The target, a sensor histidine kinase from Bradyrhizobium (possibly a single domain of it): MLRSRVDWKCWPTVAHASLSFIRIDGVILEVLGMFRDELEKSSISVRAYIDEGLPELRGDRLQLQQVVFNLLRNGIDAMKDVHGRPRRLEISCRADDVEMLTTFRHCGGGSGTNTNDMNRLFDPLFTARDSGMSLGVLISRRIIEAHRGRISAERNEDCDLTIRLALPL

The starting nanobody: EVQLVESGGGLVQAGGSLRLFCAASGFTPPTIRAAWLRQAPGKRREWVALIREDGSTQYADSVKDRFTISRDNAKNTVSLQMNSLKPEDTAIYFCARVDDDYQKLWGQGTQVTVSS

The predicted pose of the binder on its target:
């Protein structure tokens, strides 16, 4: 009997046994704490614009934590080789209508592409071989889509990229 | 195209009550999630209340215990009961919902004005 097929009934976009109410701001801060020493050693400044009193999300906390971890890991790694300019990680999180909107913006090295085809970073046929983007970003897309959410990427004119998550409340 | 229509707004004195309604202009599948949001002059739009498929609700701290979101599945409508209104509640109130085909619908808003 396949375990993944048993647990979809309460959350039709997530095949997992443990759906709960999640404070996404707590998940973000917890993962930032995991990277504290590395952020300090790499001289990365962090700016957070997280709205107060955000509603809880319905989902799998461990999967969403893995998404935040993967996105921060990739942003930090992309900034490793940046010299001569500030290294910044900017995070925003707000509730809008029936969605939680979270953005991760970082200034770092490029993704290996100099086109504006950044949304292809999440295409499994394109991303892992052509862009050098980590498998963690691809897994993150699958988790977000399983939560009935959306994920997209946009190139910053003076930085590396902005990743936007939209998750249903 | 089907749109959400908010109604029930108006002018009320502080301490008063209003009930807002949100209905579709035509047929839509049943609502599975809904929210009320508001935008005061010069301020960002903020969430106010939400109701989920399992019936659980959540409220912004500023309206907790004064506002109640509810859903009428037979009429496929969503409402917001607003009690003990304050001048700070003055805003345009918007309804948003998701149906069981996971299509998101929006309203254009209804004005609520609370005089002191």
């Amino acid at each position: 009997m396949l375990r993944s097929r048993v647990d979809w009934k309460c959350w039709p976009t997530v095949a997992h046994a443990s759906l709960s109410f999640i404070r996404i701001d707590g998940v973000i801060l917890e993962v930032l704490g995991m990277f504290r020493d590395e952020l300090e050693k790499s001289s990365i400044s962090v700016r957070a614009y997280i709205d107060e009193g955000l509603p809880e999300l319905r989902g799998d906390r461990l999967q969403l934590q893995q998404v935040v971890f993967n996105l921060l890991r990739n942003g930090i790694d992309a900034m490793k080789d940046v010299h001569g300019r500030p290294r910044r990680l900017e995070i925003s999180c707000r509730a809008d209508d029936v969605e939680m909107l979270t953005t991760f913006r970082h200034c770092g090295g490029g993704s290996g592409t100099n086109t504006n085809d950044m949304n292809r970073l999440f295409d499994p046929l394109f991303t892992a071989r052509d862009s050098g983007m980590s498998l963690g970003v691809l897994i993150s897309r699958r988790i977000i889509e399983a939560h009935r959410g959306r994920i997209s990427a946009e190139r910053n004119e003076d930085c590396d990229l902005t990743i936007r998550l939209a998750l249903p409340l | 195209e089907v749109q959400l229509v908010e109604s029930g707004g108006g002018l009320v004195q502080a301490g008063g009550s209003l009930r807002l309604f949100c209905a579709a202009s035509g047929f839509t599948p049943p609502t599975i999630r809904a929210a009320w949001l508001r935008q005061a002059p010069g301020k960002r739009r903020e969430w106010v209340a939400l109701i989920r498929e399992d019936g659980s609700t959540q409220y912004a701290d500023s309206v907790k215990d004064r506002f109640t979101i509810s859903r009428d599945n037979a009429k496929n409508t969503v409402s917001l009961q607003m009690n003990s209104l304050k001048p700070e509640d003055t805003a345009i109130y918007f309804c948003a919902r998701v149906d069981d085909d996971y299509q998101k619908l929006w309203g254009q808003g209804t004005q609520v004005t609370v005089s002191s």

The site combined strand residues of the target (Phe21, Arg58, Glu99, Arg150, Ala166 and Pro168) with loop residues around Pro55, Asp97, Arg148 and Leu169. The nanobody met it with CDR2, CDR3 and part of its framework, where Trp47 lay on the target's Pro55 and Trp106 on its Asp97. Numbering is sequential along each chain and follows no antibody scheme.

All structures and binding changes here were computed, and none was observed experimentally. Each mutant was compared with the parent, the best design up to that point, which at first was the starting nanobody.

R33P/A34G was predicted to weaken binding. In CDR1, Arg33 had only grazed the target's Pro168, and Ala34 its Val98. The mutant could not be placed reliably on the target, so its new contacts were unknown. With so little contact to lose, a proline next to a glycine may instead have disturbed the backbone.

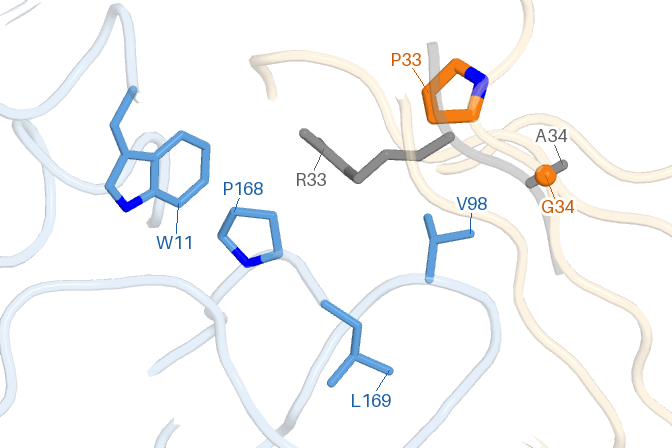
R33P/A34G overlaid on the parent's pose near the target's Val98 and Pro168, with old side chains gray, new ones orange and target residues blue. These views use one predicted model apiece and draw its polar contacts as dashes; the description keeps to bonds found in a majority of the models.

L50A/Y102N also weakened predicted binding, and left the pose uncertain. Leu50 in CDR2 had rested on the target's Pro55 and Leu169, and Tyr102 in CDR3 on its Arg148. Both replacements were smaller and probably gave up packing, though either could have been responsible.

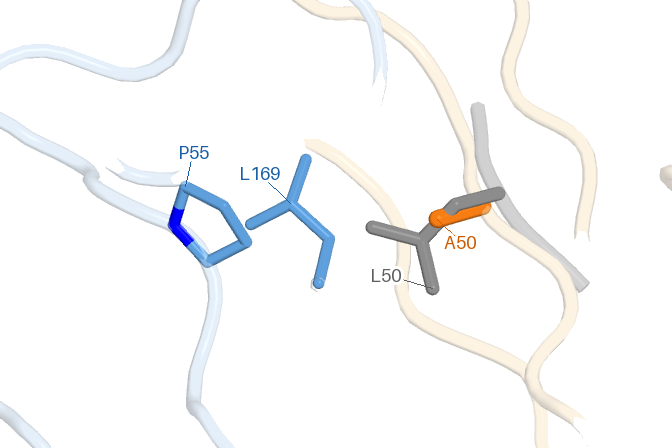
L50A beside the target's Pro55 and Leu169.

For A34M/Y102K, the prediction was weaker binding, with no dependable pose. Lysine would bring a positive charge to where the tyrosine ring had met the target's Arg148, and methionine might crowd a position that had held only a methyl group.

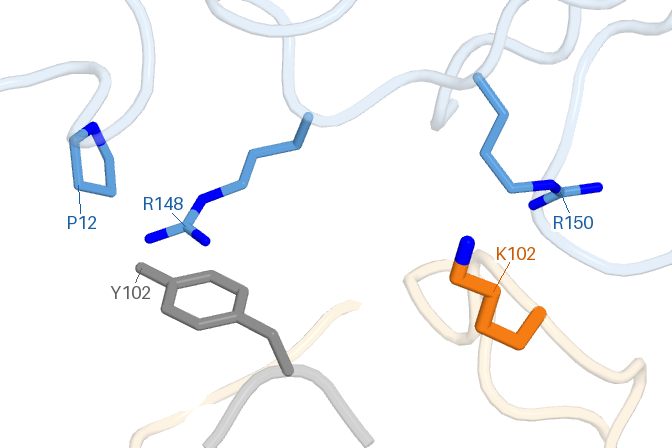
Y102K overlaid on the parent's pose, with the target's Pro12, Arg148 and Arg150.

R33V on its own was predicted to weaken binding. A small hydrophobic side chain would seem a reasonable neighbor for the target's Pro168, yet the mutant found no settled position. The arginine's marginal contact did not explain the loss.

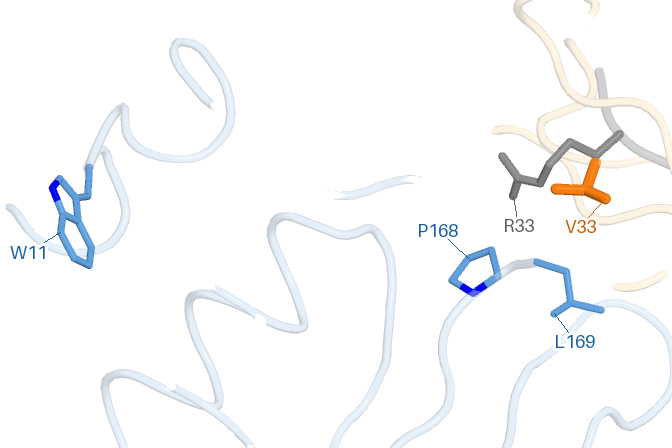
R33V near the target's Trp11, Pro168 and Leu169.

With Q58Y, modelled binding weakened and the pose was unresolved. Gln58 in CDR2 had lain against the target's Pro55 and Glu56 and hydrogen-bonded to the Glu56 backbone. A rigid, bulkier tyrosine probably could not reproduce that close polar fit.

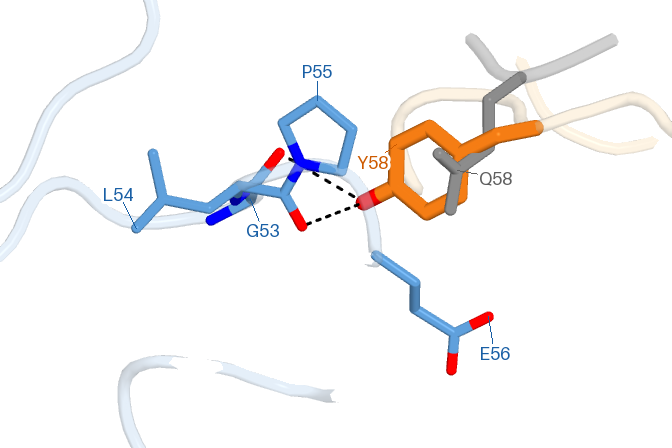
Q58Y beside the target's Gly53, Leu54, Pro55 and Glu56.

Y102P/K104Y was expected to weaken binding and gave no trustworthy complex. Lys104 in CDR3 had formed salt bridges with the target's Asp97 and Glu99, although it also sat near the like-charged Arg150. The changes removed that charge along with the ring at 102, and proline may have reshaped the loop.

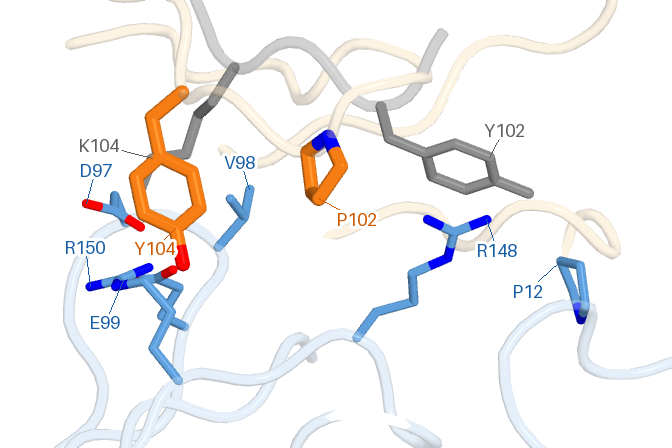
Y102P/K104Y overlaid on the parent's pose, with the target's Asp97, Glu99, Arg148 and Arg150.

A34S/S56T weakened computed binding too. Ala34 had been in faint contact with the target's Val98, and Ser56 of CDR2 with its Phe21. Adding a hydroxyl to one and a methyl to the other left no reliable pose, for reasons those slim contacts did not reveal.

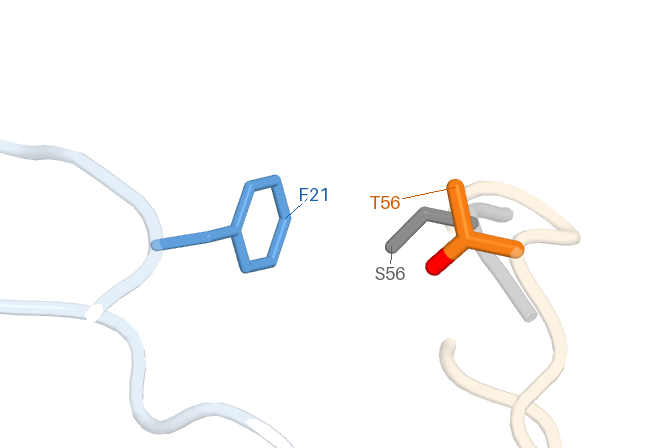
S56T next to the target's Phe21.

R52K/Y102V was predicted to weaken binding, and its placement was uncertain. Arg52 in CDR2 had leaned on the target's Phe21 while hydrogen-bonding to the backbones of Glu56 and Leu169. Lysine keeps the charge but lacks the broad guanidinium group suited to bridging two acceptors. Losing the ring at 102 could equally have mattered.

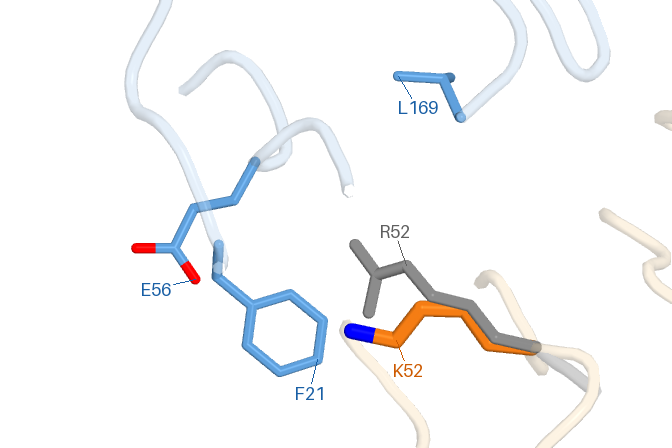
R52K overlaid on the parent's pose, with the target's Phe21, Glu56 and Leu169.

The CDR3 changes A96V/Y102M weakened predicted binding, again without a clear pose. The binder's Ala96 had sat against the target's Asp97, perhaps with little room for a branched side chain. Methionine offered no flat face to replace the tyrosine's against the target's Arg148.

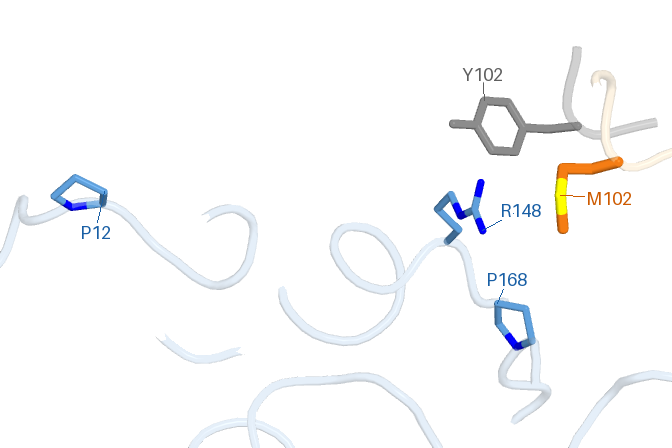
Y102M near the target's Pro12, Arg148 and Pro168.

R52P/V98M was computed to weaken binding and could not be positioned with confidence. Proline cannot donate the hydrogen bonds that Arg52 had made to the target's backbone. The binder's Val98, in CDR3, had touched the target's own Val98, but methionine's effect there could not be separated out. The starting nanobody remained the parent.

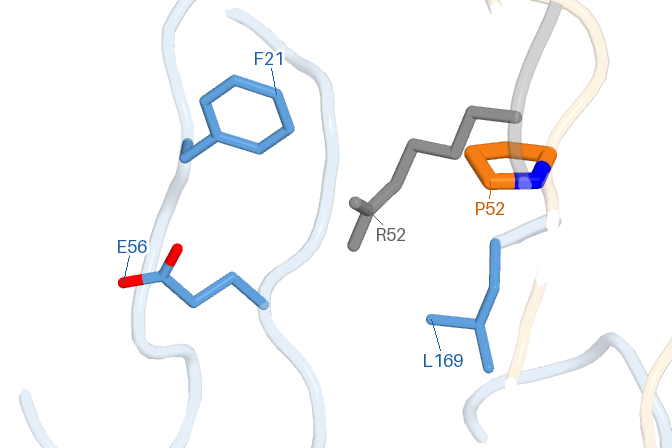
R52P beside the target's Phe21, Glu56 and Leu169.

R33V/L50I was predicted to strengthen binding, and it became the parent. Where Arg33 had merely brushed the target's Pro168, Val33 nestled against Val98, Pro168 and Leu169, and Ile50 kept leucine's contacts with Pro55 and Leu169. The binder's Ile32 also reached the target's Arg148 and its Arg52 reached Arg58, while its Ala96 left Asp97.

Since R33V alone had weakened predicted binding, the gain needed Ile50, which was never tried by itself. Both residues touched the target's Leu169, so the two branched side chains may have fitted this hydrophobic patch jointly.

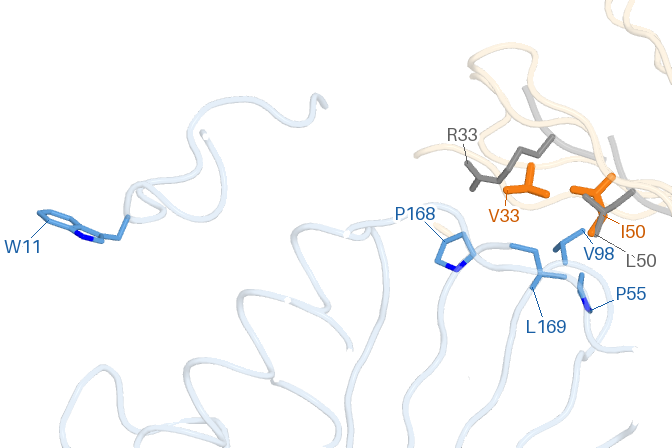
R33V/L50I with the target's Pro55, Val98, Pro168 and Leu169.

T57D/Y102W strengthened predicted binding further, and both changes were carried forward. Tyr102 had rested only on the target's Arg148, whereas Trp102 spread across Glu99, Arg148, Gly149, Arg150, Ala166, Leu167 and Pro168 and hydrogen-bonded to the Arg148 backbone. An indole suits such a surface, offering a broad face to arginine and proline as well as an NH donor. Position 57 in CDR2 made no lasting contact before or after, which pointed toward the tryptophan, though no mutant isolated it.

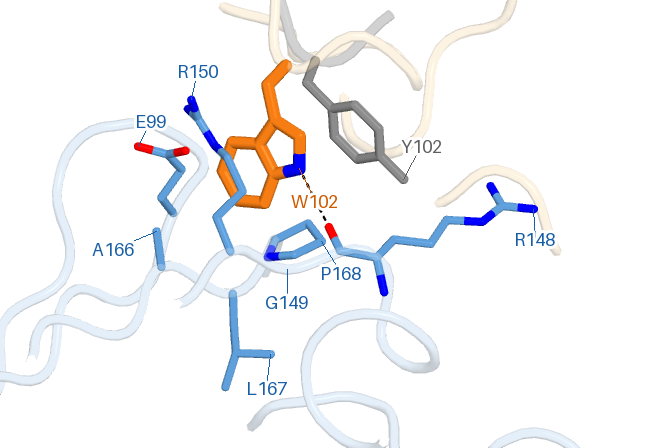
Y102W among the target's Glu99, Arg148, Gly149, Arg150, Ala166, Leu167 and Pro168.

K104H was predicted to weaken binding sharply, and the pose was no longer dependable. In this parent, Lys104 lay along the target's Val98 and Glu99 and formed a salt bridge with Glu99. Histidine is shorter and mostly neutral, so it probably could not keep that pairing. The earlier mutant carrying Tyr104 fitted the same reading.

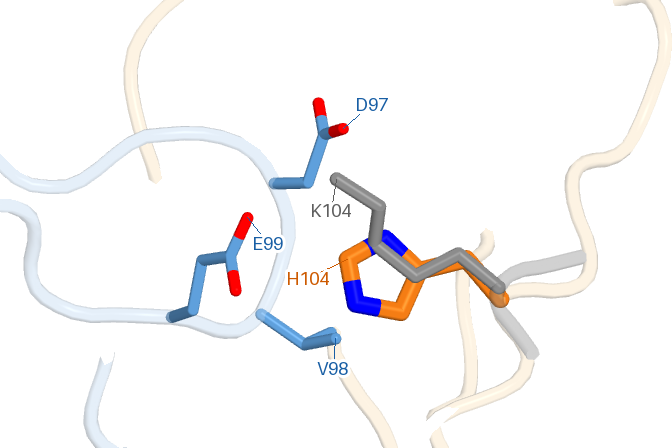
K104H near the target's Asp97, Val98 and Glu99.

With V98L, modelled binding strengthened, making this mutant the new parent. The binder's valine had touched only the target's Val98, while leucine kept that contact and extended to Pro168. The extra carbon apparently filled space on the same hydrophobic patch that Val33 had reached.

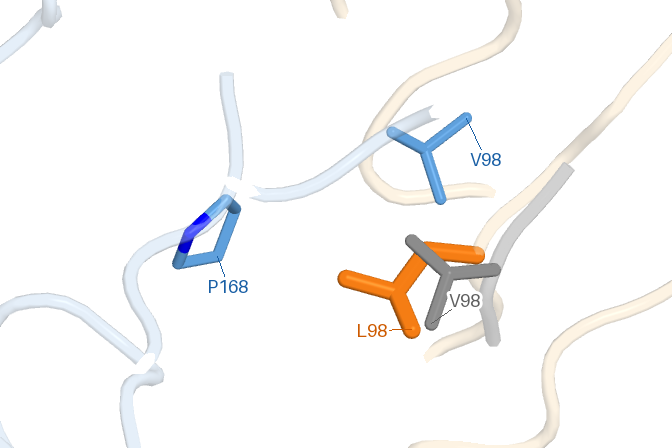
V98L against the target's Val98 and Pro168.

R52D brought a large predicted weakening of binding, with no credible pose. Arg52 had been hydrogen-bonding to the backbones of the target's Glu56 and Leu169 and lying against Arg58 and Leu169. Aspartate might look like a partner for that arginine, but it is short and cannot donate to backbone carbonyls. Taken with the lysine and proline mutants, this suggested a need for arginine's reach and hydrogen-bonding geometry.

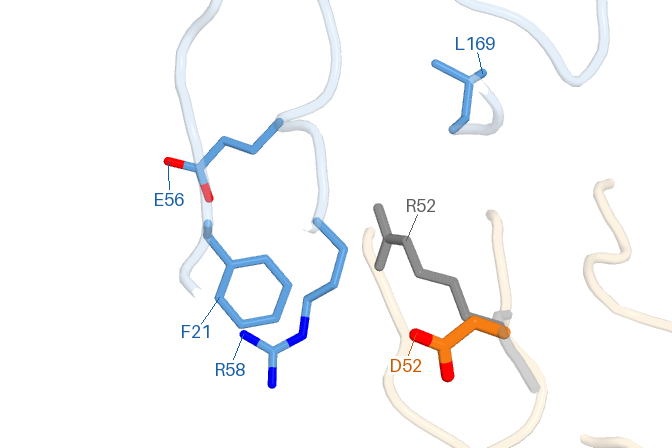
R52D overlaid on the parent's pose, with the target's Phe21, Glu56, Arg58 and Leu169.

S56A left predicted binding essentially unchanged, and the parent was kept. Alanine sat against the target's Phe21 as serine had, so the hydroxyl seemed dispensable. A salt bridge appeared between the binder's Asp100 and the target's Arg148, without evident net benefit.

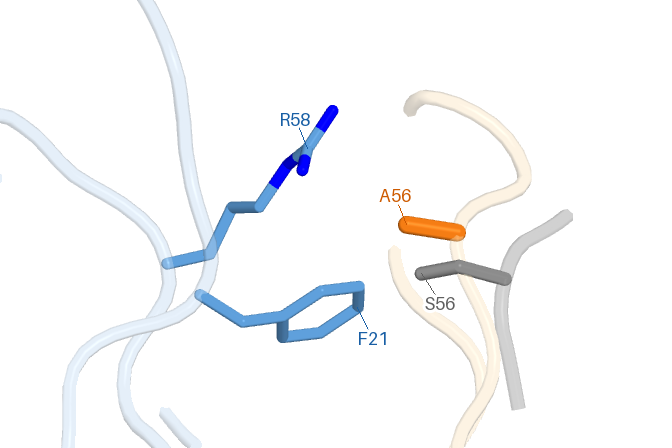
S56A near the target's Phe21 and Arg58.

L98A/W102N was predicted to weaken binding and was not kept. Ala98 still touched the target's Val98 but fell short of Pro168. Asn102 only skimmed the target's Arg148 and Arg150, giving up the tryptophan's broad packing and backbone hydrogen bond. The shares of the two changes were unknown, but both withdrew bulk from around Pro168.

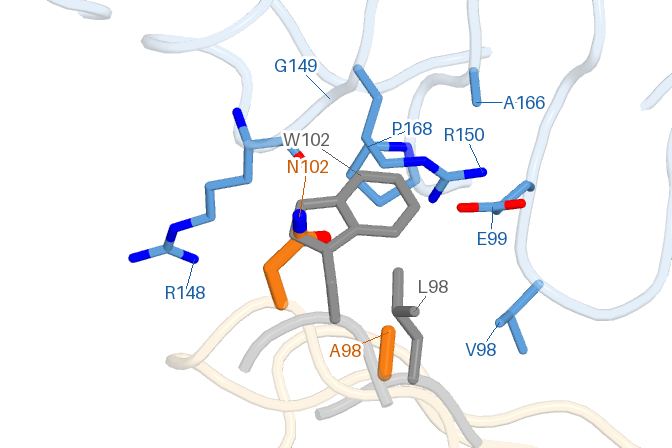
L98A/W102N with the target's Val98, Glu99, Arg148, Arg150 and Pro168.

The best design overall carried R33V/L50I/T57D/V98L/Y102W. It was predicted to bind far more strongly than the starting nanobody, although its modelled interface was only moderately certain.

Its sequence: EVQLVESGGGLVQAGGSLRLFCAASGFTPPTIVAAWLRQAPGKRREWVAIIREDGSDQYADSVKDRFTISRDNAKNTVSLQMNSLKPEDTAIYFCARLDDDWQKLWGQGTQVTVSS

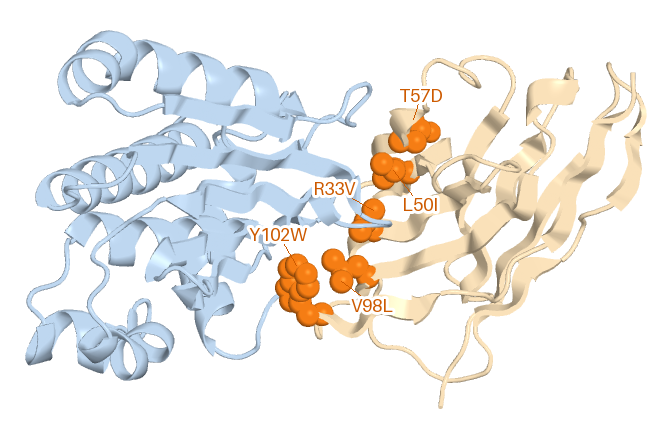
The whole final complex, with the target pale blue, the binder pale orange and side chains that differ from the start as orange spheres.

The predictions favored a binder that covered the target's hydrophobic patch of Pro55, Val98, Pro168 and Leu169 with closely fitting aliphatic side chains: valine at 33 together with isoleucine at 50, and leucine at 98. Next to these, they favored a large aromatic at 102, with tryptophan spanning the target's Arg148 to Arg150 and Pro168.

They also favored keeping three polar anchors on the binder: Arg52 for the backbones of the target's Glu56 and Leu169, Gln58 for the Glu56 backbone, and Lys104 for Glu99. Serine or alanine served at 56, against the target's Phe21. Around the edge, the binder's Arg44 and Arg45 paired with the target's Asp51 and Asp97, and its Glu53 and Asp54 with Arg148 and Arg58. Those residues, like the framework's Leu37, Trp47 and Trp106, were never varied, so their importance was untested.

What the predictions argued against most strongly was an acid at 52 or giving up the lysine at 104. They also disfavored a bulky ring at 58 and Val33 without Ile50. Shrinking 50 or 98, changing Ala34 and putting a non-aromatic residue at 102 all looked unfavorable too, though each was seen only alongside another change.